The target was the type-1 glutamine amidotransferase domain of GMP synthase from Thermotoga maritima. The site was a stretch of strands and adjoining loops, with a largely nonpolar centre bordered by charged residues.

Target sequence: MVLVVDYGSQYSRLITRRIRENEVYSEVVFPDDKVDLSKVDAVILSGGPRSVYEEDAPKLPEWFQEYKGPVLAICYGMQLIVKELGGEVRRGRGEYGRTLVELSRDPIFEGIPEKVHVWMSHGDEVVRLPEGFHPIAVSETGVIAAATDGKRFWLLQFHPEVHHTEYGDRMISNFLFNVCKLEKN

Starting sequence of the 66-residue helical minibinder: SLADAGLSPEQVAEVERLKRQLRRAGAAAISYRFAYRVLRGQLIRLGLHDDPAEIRRIVDELFVGQ

Folding the sequences together gives this model.
């Protein structure tokens, strides 16, 4: 199954809906929920309203240290992974709403034009990627809009689950089938 | 060199880290403009160099042999 970890995003139900539209089984958990990892094929970290540097901000699940499979991390989830792996996140000018990004070639962007409009909703931004990561999307204002280590982690600052993101459905299917190599149910 | 541009050893290390990350993305996977936007955006956010001509010189080095 694909496990969605809900960090309080207003879009969390859309994430699971998009996965199920690809005929893939998906469940939602909160960060503090116990999880049977033997049933988990992929993990998706949702967005959320918090800053990763707040003292009581939600953290990665305790079981995440034992999880070795692929991860898609969205908005807050991206920032949490970056911070946890030794990168740096800071308060920026913010990007809100329809934003043009330029994409590099990557399995998650297969069949997608080099420039697309995506839905942004963030005040904090990545200013330093962790070691082993590289950018795969950049906004016109120079925000790293997506990054990957090419192995486990795919990080998106924008929301592929919402209809305002051009080709967001294709980004999600590319993650499921090109990155995770899942089969339809 | 980056030392000739007046960057400290720490600043040079950050530029070299960014260049490594862009090379990891692969020259066949990214455009010159993509690399320029990433490099400039990251340097500015870290409080480092933002001279367009110097940034273009650094990006040119990434595409040597393309």
């Amino acid at each position: 199954m694909v496990l969605v970890v809900d960090y309080g995003s207003q879009y969390s139900r859309l994430i699971t809906r998009r996965i199920r539209e690809n005929e893939v089984y998906s469940e939602v958990v909160f960060p503090d929920d116990k999880v049977d990892l033997s049933k988990v094929d992929a993990v998706i970290l949702s967005g959320g309203p918090r800053s990763v540097y707040e003292e009581d901000a939600p953290k990665l699940p305790e079981w995440f240290q034992e999880y070795k499979g692929p991860v898609l991390a969205i908005c807050y989830g991206m920032q949490l992974i970056v911070k946890e792996l030794g990168g740096e996140v800071r308060r920026g000018r913010g990007e809100y709403g329809r934003t043009l990004v330029e994409l590099s070639r990557d399995p998650i962007f297969e069949g997608i034009p080099e420039k697309v409009h995506v839905w942004m909703s963030h005040g904090d931004e990545v200013v330093r990627l962790p070691e082993g990561f590289h950018p795969i999307a950049v906004s016109e204002t120079g925000v790293i809009a997506a990054a990957t280590d090419g192995k486990r982690f795919w990080l998106l600052q924008f929301h592929p689950e919402v209809h305002h993101t051009e080709y967001g459905d294709r980004m999600i299917s590319n993650f499921l089938f090109n990155v995770c190599k899942l089969e339809k149910n | 060199s980056l030392a000739d541009a007046g960057l400290s050893p720490e600043q040079v290390a950050e530029v070299e880290r960014l260049k490594r990350q862009l090379r990891r993305a692969g020259a066949a996977a990214i455009s010159y403009r993509f690399a320029y936007r990433v490099l400039r955006g990251q340097l500015i956010r870290l409080g480092l160099h933002d001279d367009p001509a110097e940034i273009r010189r650094i990006v040119d080095e990434l595409f040597v042999g393309q």

All structures and outcomes below were predicted by a model, and none was verified by measurement.

At the start, the binder's second helix lay across target Pro135 to Val138, its first helix ran past target Arg128 to His134, and the connecting loop met target Glu102 and Arg105. Each variant was made from the running best, initially the starting design, and compared with it. Below, residues numbered up to 66 are the binder's, and higher numbers are the target's.

## Variant 1

Glutamate was put in place of Ile30, which grazed target Ser104, and lysine in place of Arg45, whose contacts included a salt bridge to target Glu125 and hydrogen bonds to the Thr141 and Gly142 backbone. The pair was predicted to destabilize the complex greatly, leaving no reliable pose. Either the new loop charge or lysine's more limited hydrogen bonding may have been responsible.

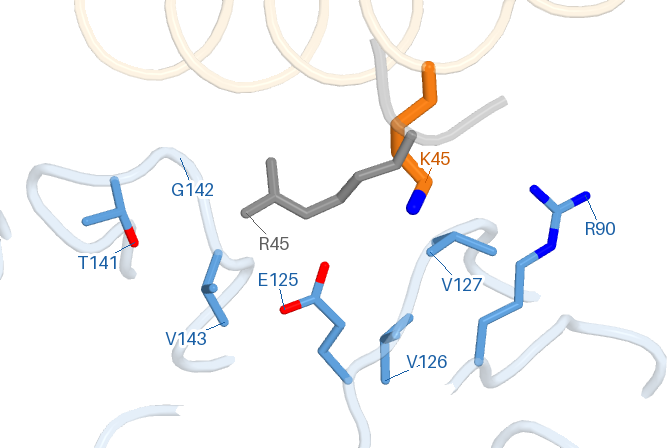
Lysine (orange) in place of Arg45 (gray), overlaid on the earlier pose, with target residues including Glu125, Thr141 and Gly142 in blue. Dashes in these pictures mark polar contacts in a single prediction; a bond that most other predictions lack is treated as absent in the text.

## Variant 2

This variant had leucine in place of Ala29, which lay against target Arg105 and shared a backbone hydrogen bond with it, and methionine in place of Val38, which contacted target Pro135 and Val138. Severe destabilization was predicted. The binder could not be placed with confidence, perhaps because one or both positions lacked room for a longer side chain.

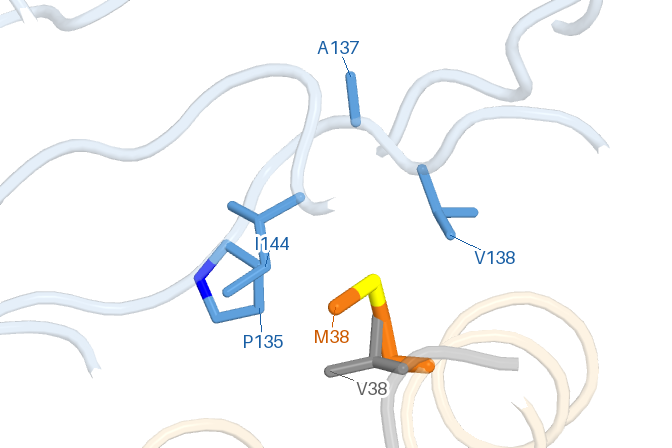
Methionine in place of Val38, with target Pro135, Val138 and Ile144.

## Variant 3

Serine went in place of Gln21, a hydrogen-bond partner of the target backbone at Leu129 and Pro130, and tyrosine in place of Phe34, which sat between target segments Glu102 to Ser104 and Pro135 to Val138. The edits were predicted to destabilize the complex strongly. No dependable pose emerged; burying a hydroxyl and shortening a hydrogen-bonding side chain were both plausible costs.

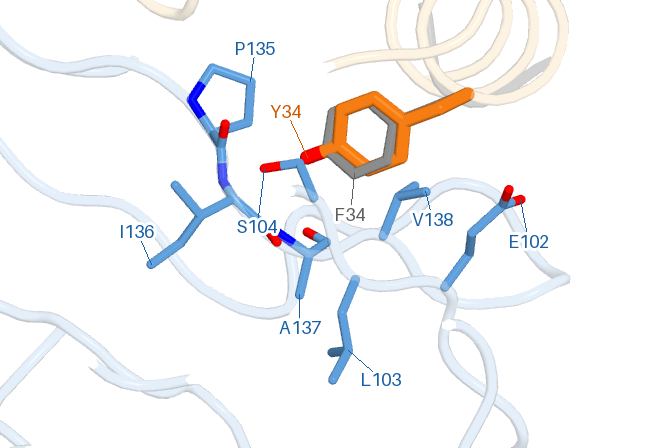
Tyrosine in place of Phe34, with target Glu102 to Ser104 and Pro135 to Val138.

## Variant 4

Glycine in place of Ala25, which rested on target His134, was paired with arginine in place of Glu54, a third-helix residue without lasting target contacts. This was predicted to stabilize the complex, and both edits were carried forward.

Gly25 only brushed His134, and Arg54 stayed off the interface. Binder Arg33 gained contact with target Glu102, while Arg20 lost its salt bridge to target Glu131 and Arg45 its contact with target Val127. These mixed changes did not readily explain the gain.

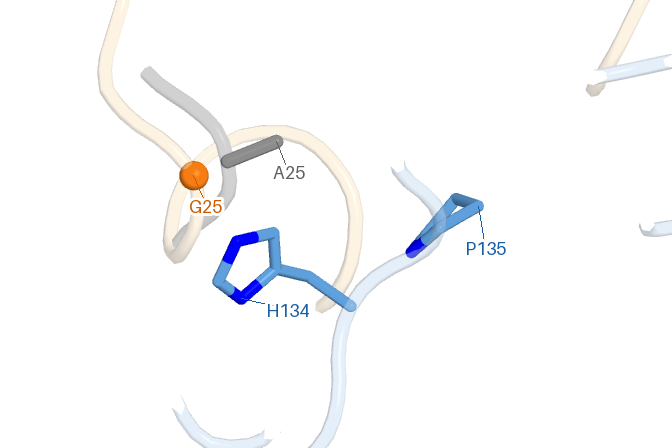
Glycine in place of Ala25, with target His134 and Pro135.

## Variant 5

The edits were tryptophan in place of Phe34, in the pocket around target Leu103 and Ile136, and phenylalanine in place of Gln42, which touched target Ile144. The complex was predicted to be far less stable, and its arrangement became uncertain. The double ring may have overfilled the pocket, although the new ring at position 42 could also have interfered.

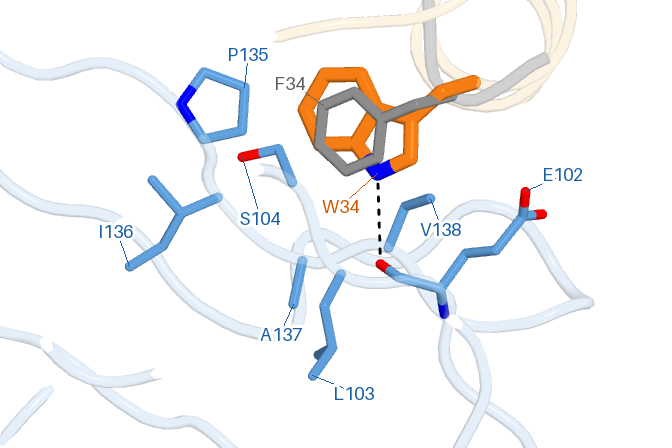
Tryptophan in place of Phe34, among target residues including Leu103, Ile136 and Val138.

## Variant 6

Glutamine was tried in place of Glu14, the salt-bridge partner of target Arg128, with leucine in place of Phe34, the pocket residue. Together they were predicted to destabilize the complex sharply. With no trustworthy pose to inspect, the likely causes were a lost charge pair, a less completely filled pocket, or both.

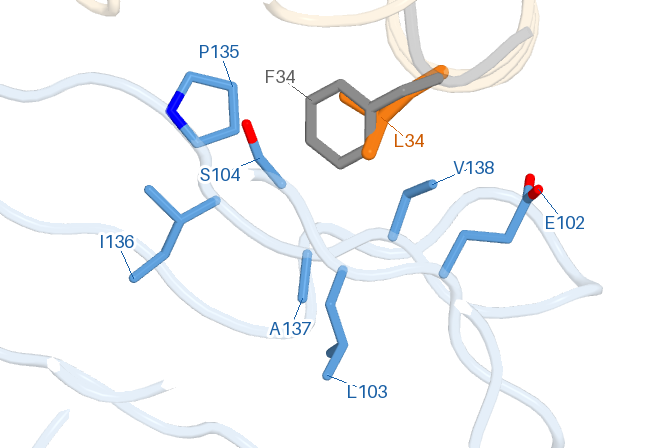
Leucine in place of Phe34, with target Glu102 to Ser104 and Pro135 to Val138.

## Variant 7

This variant carried asparagine in place of Gln21, by then resting against target Leu129, and leucine in place of Ala27, a loop residue with no persistent target contact. Stabilization of the complex was predicted, making it the running best.

Asn21 lightly touched target Phe133 to Pro135, and Leu27 found no steady partner. Binder Arg24 gained a salt bridge to target Glu131 and a hydrogen bond to the Phe133 backbone, while Arg45 lost its bond to target Gly142. The shorter amide may have let Arg24 settle, but neither edit was tested alone.

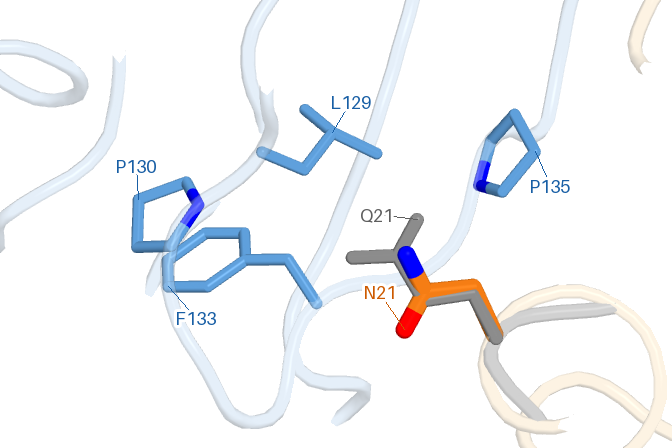
Asparagine in place of Gln21, with target Leu129, Pro130, Phe133 and Pro135.

## Variant 8

Arginine went in place of Tyr32, which had no steady target contact, and alanine in place of Arg45, which still bonded to target Glu125 and the Thr141 backbone. The pair was predicted to stabilize the complex and joined the running best.

Ala45 gave up those bonds, kept a hydrogen bond from its backbone to target Arg90, and lay against target Val127. Arg32 made no lasting contact. Binder Leu22, Ile30 and Gln42 gained packing against target Pro135, Ser104 and Val127, respectively, suggesting that a closer overall fit outweighed the lost salt bridge.

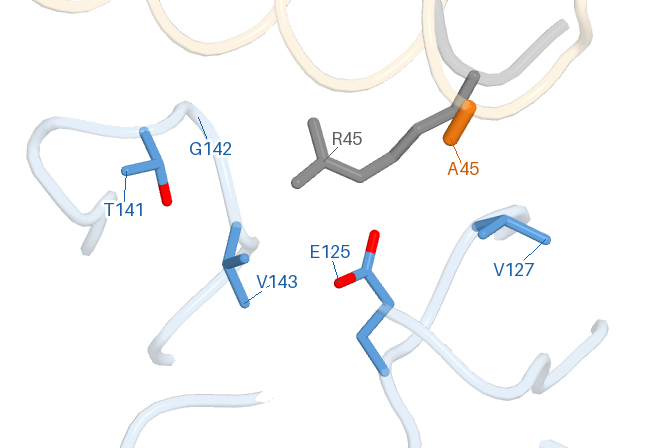
Alanine in place of Arg45, with target Glu125, Val127 and Thr141 to Val143.

## Variant 9

Histidine in place of Arg24, which engaged target Glu131 to Phe133, accompanied alanine in place of Phe34, which occupied the pocket. The prediction was a heavily destabilized complex with no well-defined pose. A methyl group would leave the pocket largely empty, and losing the arginine's bonds may have added to the cost.

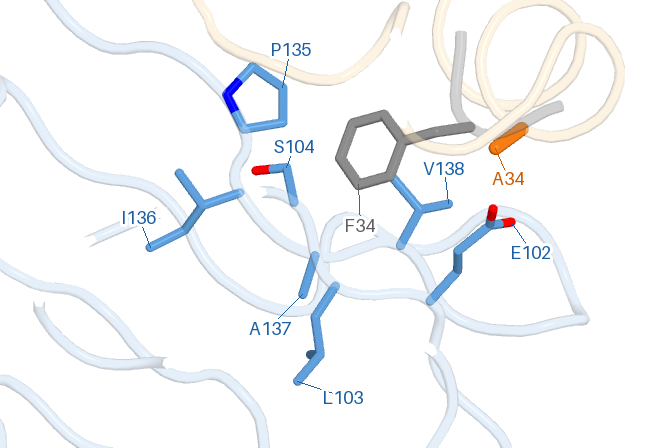
Alanine in place of Phe34, among target residues including Leu103, Pro135 and Val138.

## Variant 10

Leucine was again put in place of Phe34 in the pocket, now with histidine in place of Gln42, which hydrogen-bonded to the target Val126 backbone and touched Val127 and Ile144. The combination was predicted to destabilize the complex greatly, and the binder's position was unresolved. A second loss with leucine, under a different accompanying edit, suggested that a branched side chain could not reproduce the flat ring's packing.

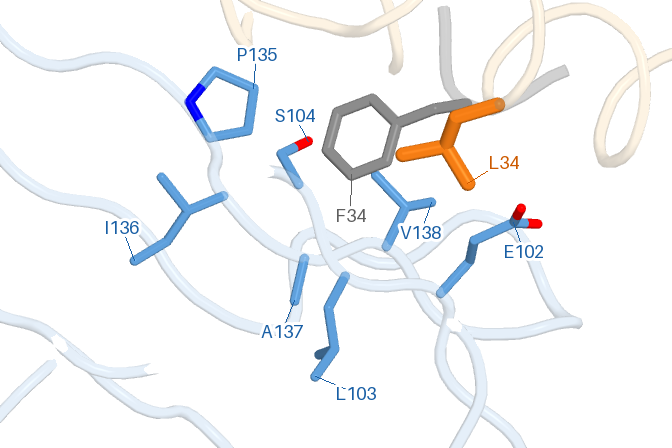
Leucine in place of Phe34, among target residues including Leu103, Ile136 and Ala137.

## Variant 11

Valine went in place of Arg33, which paired with target Glu102 but lay near the like charge of Lys115, and tyrosine in place of the pocket's Phe34. A large destabilization was predicted, without a credible pose. Any relief of repulsion was apparently outweighed by the lost salt bridge, the added hydroxyl, or both.

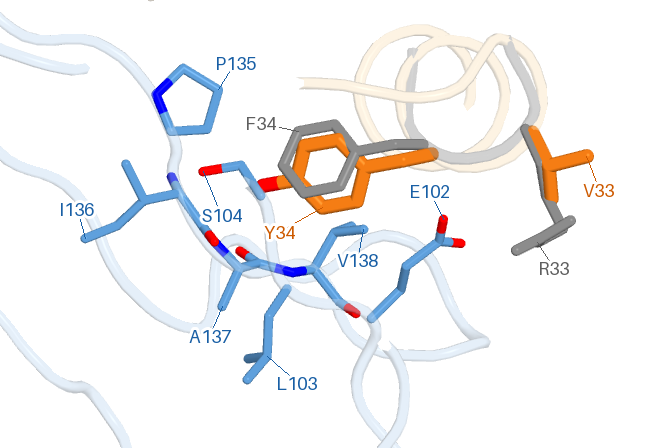
Tyrosine in place of Phe34 and valine in place of Arg33, overlaid on the earlier pose, with target Glu102 to Ser104 and Pro135 to Val138.

## Variant 12

The variant had tyrosine in place of Ala29, beside target Arg105, and leucine in place of Val38, on target Pro135 and Val138. It was predicted to destabilize the complex strongly. Both positions nevertheless kept their contacts, and Leu38 also reached target Ile144, so the contacts left the result unexplained.

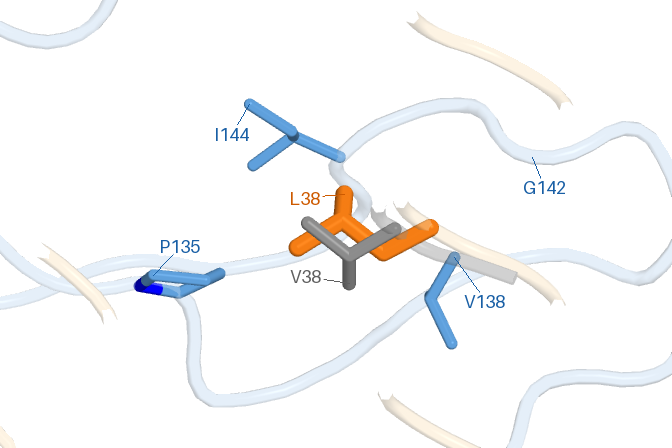
Leucine in place of Val38, with target Pro135, Val138, Gly142 and Ile144.

## Variant 13

In the first helix, serine went in place of Leu22, which covered target Pro135, and threonine in place of Arg24, which bonded to target Glu131 and Phe133. The complex was predicted to lose much of its stability, and no convincing pose remained. Lost contacts may have been compounded by the weaker helix-forming tendency of both new residues.

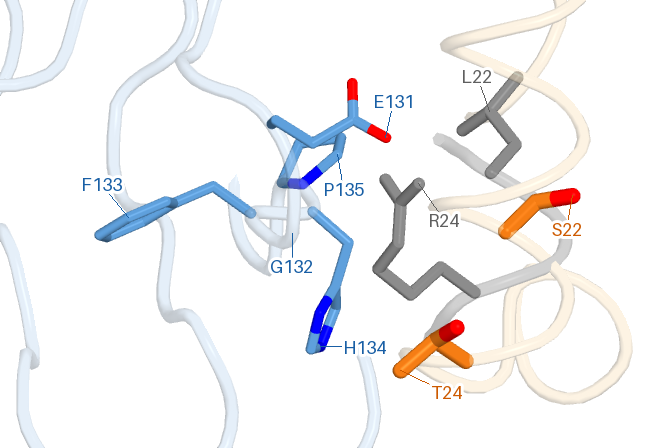
Threonine in place of Arg24 and serine in place of Leu22, with target Glu131 to Pro135.

## Variant 14

Isoleucine was tried in place of Gly25, which skimmed target His134, and threonine in place of Ala45, which met target Arg90 and Val127. These edits were predicted to destabilize the complex severely, leaving its geometry uncertain. Both side chains branch close to the backbone, which could have strained the helices or crowded the target.

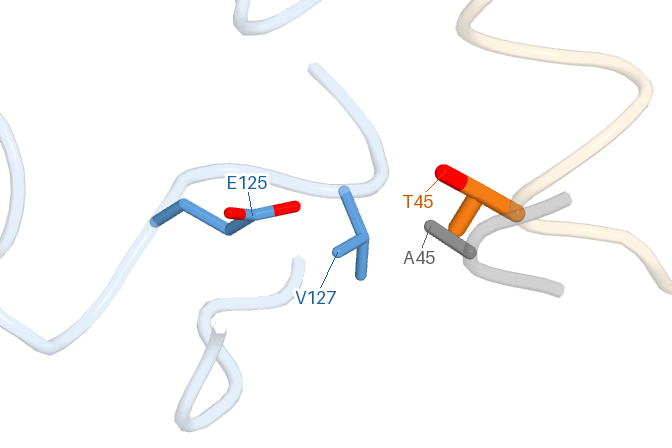
Threonine in place of Ala45, with target Glu125 and Val127.

## Variant 15

Arginine in place of Glu14, the partner of target Arg128, came with asparagine in place of Ala45, next to target Arg90 and Val127. Substantial destabilization of the complex was predicted.

Arg14 formed a salt bridge with target Glu88 but sat against the positive Arg128, and Asn45 added a hydrogen bond to Arg90. Binder Ile30, Arg37 and Gln42 lost packing against target Ser104, Glu140 and Val127, respectively. Repulsion and a looser fit probably cost more than the new bonds returned.

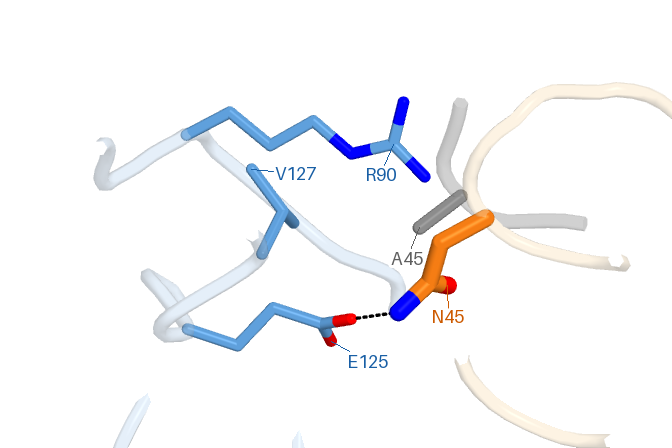
Asparagine in place of Ala45, with target Arg90, Glu125 and Val127.

## Variant 16

Isoleucine went in place of Arg24, which engaged target Glu131 to Phe133, and threonine in place of Ala28, whose backbone hydrogen-bonded to target Arg105. Predicted stability was essentially unchanged, and the running best was retained.

Thr28 kept the backbone bond, and Ile24 lay against target Gly132 and His134. Binder Asn21 bonded to the Phe133 backbone and Leu46 met target Val127, which may have offset the arginine's lost bonds.

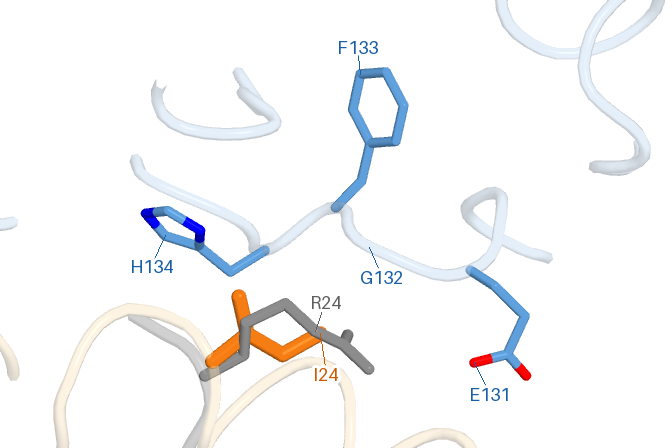
Isoleucine in place of Arg24, with target Glu131 to His134.

## Variant 17

Methionine in place of Phe34, the pocket residue, was combined with isoleucine in place of Ala45, which rested on target Val127. The predicted complex was far less stable and had no settled pose. Flexible methionine may have filled the pocket poorly, and isoleucine may have been too wide near the backbone.

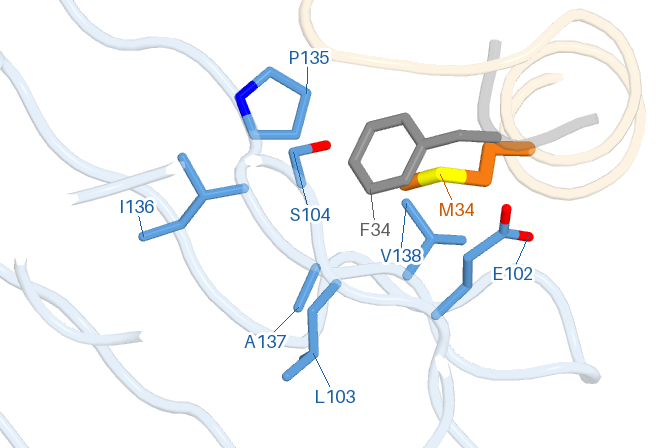
Methionine in place of Phe34, with target Glu102 to Ser104 and Pro135 to Val138.

## Variant 18

Serine was put in place of Ala29, against target Arg105, and leucine in place of Gly41, which grazed target Thr141 and Gly142. The pair was predicted to destabilize the complex greatly.

The binder shifted: Ser29 moved to target His134, Leu41 met target Glu102 and Val138, and binder Glu14 and Arg17 left target Arg128. Leucine may not have fitted where glycine had allowed a close approach.

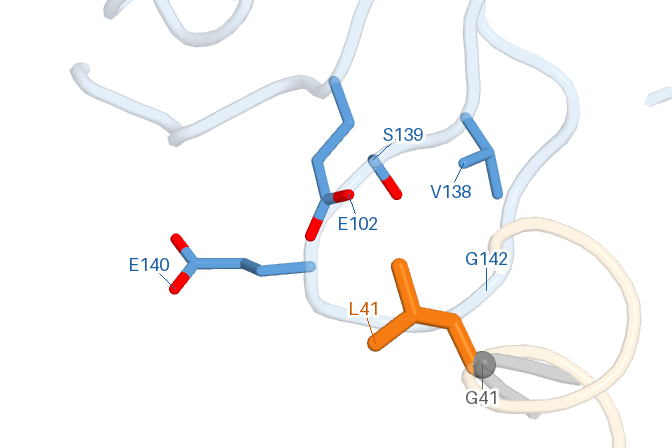
Leucine in place of Gly41, with the old binder overlaid on the new pose near target Glu102, Val138 and Gly142.

## The overall best design

Variant 8 was the overall best, predicted to form a far more stable complex than the starting design. It carried glycine in place of Ala25, arginine in place of Glu54, asparagine in place of Gln21, leucine in place of Ala27, arginine in place of Tyr32 and alanine in place of Arg45.

Final sequence: SLADAGLSPEQVAEVERLKRNLRRGGLAAISRRFAYRVLRGQLIALGLHDDPARIRRIVDELFVGQ

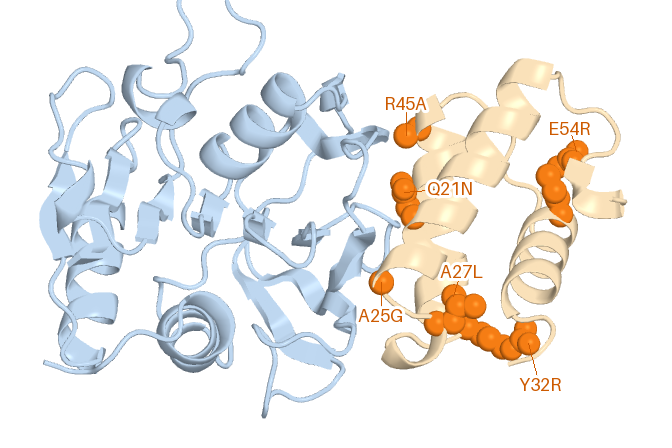
The final complex, with the target pale blue, the binder pale orange and side chains that differ from the start as orange spheres.

## What the predictions favored

Because edits always came in pairs, preferences at single positions remained inferences. The clearest was phenylalanine at binder position 34, between target Glu102 to Ser104 and Pro135 to Val138. Every variant with tyrosine, tryptophan, leucine, methionine or alanine there was predicted to be much less stable.

Around that anchor, the predictions favored compact side chains: Gly25 near target His134, Ala29 against Arg105, Val38 on Pro135 and Val138, Gly41 by Gly142, and Ala45 on Val127. Further packing came from binder Leu22, Ile30 and Gln42. At the rim, the favored design matched charges, pairing binder Glu14 with target Arg128, and binder Arg33 and Arg37 with target Glu102. Position 24 accommodated either arginine or nonpolar isoleucine.

The predictions argued against replacing Phe34, enlarging the compact residues or removing the negative charge at position 14. They favored a close fit across the whole site over an extra salt bridge or hydrogen bond gained at its expense.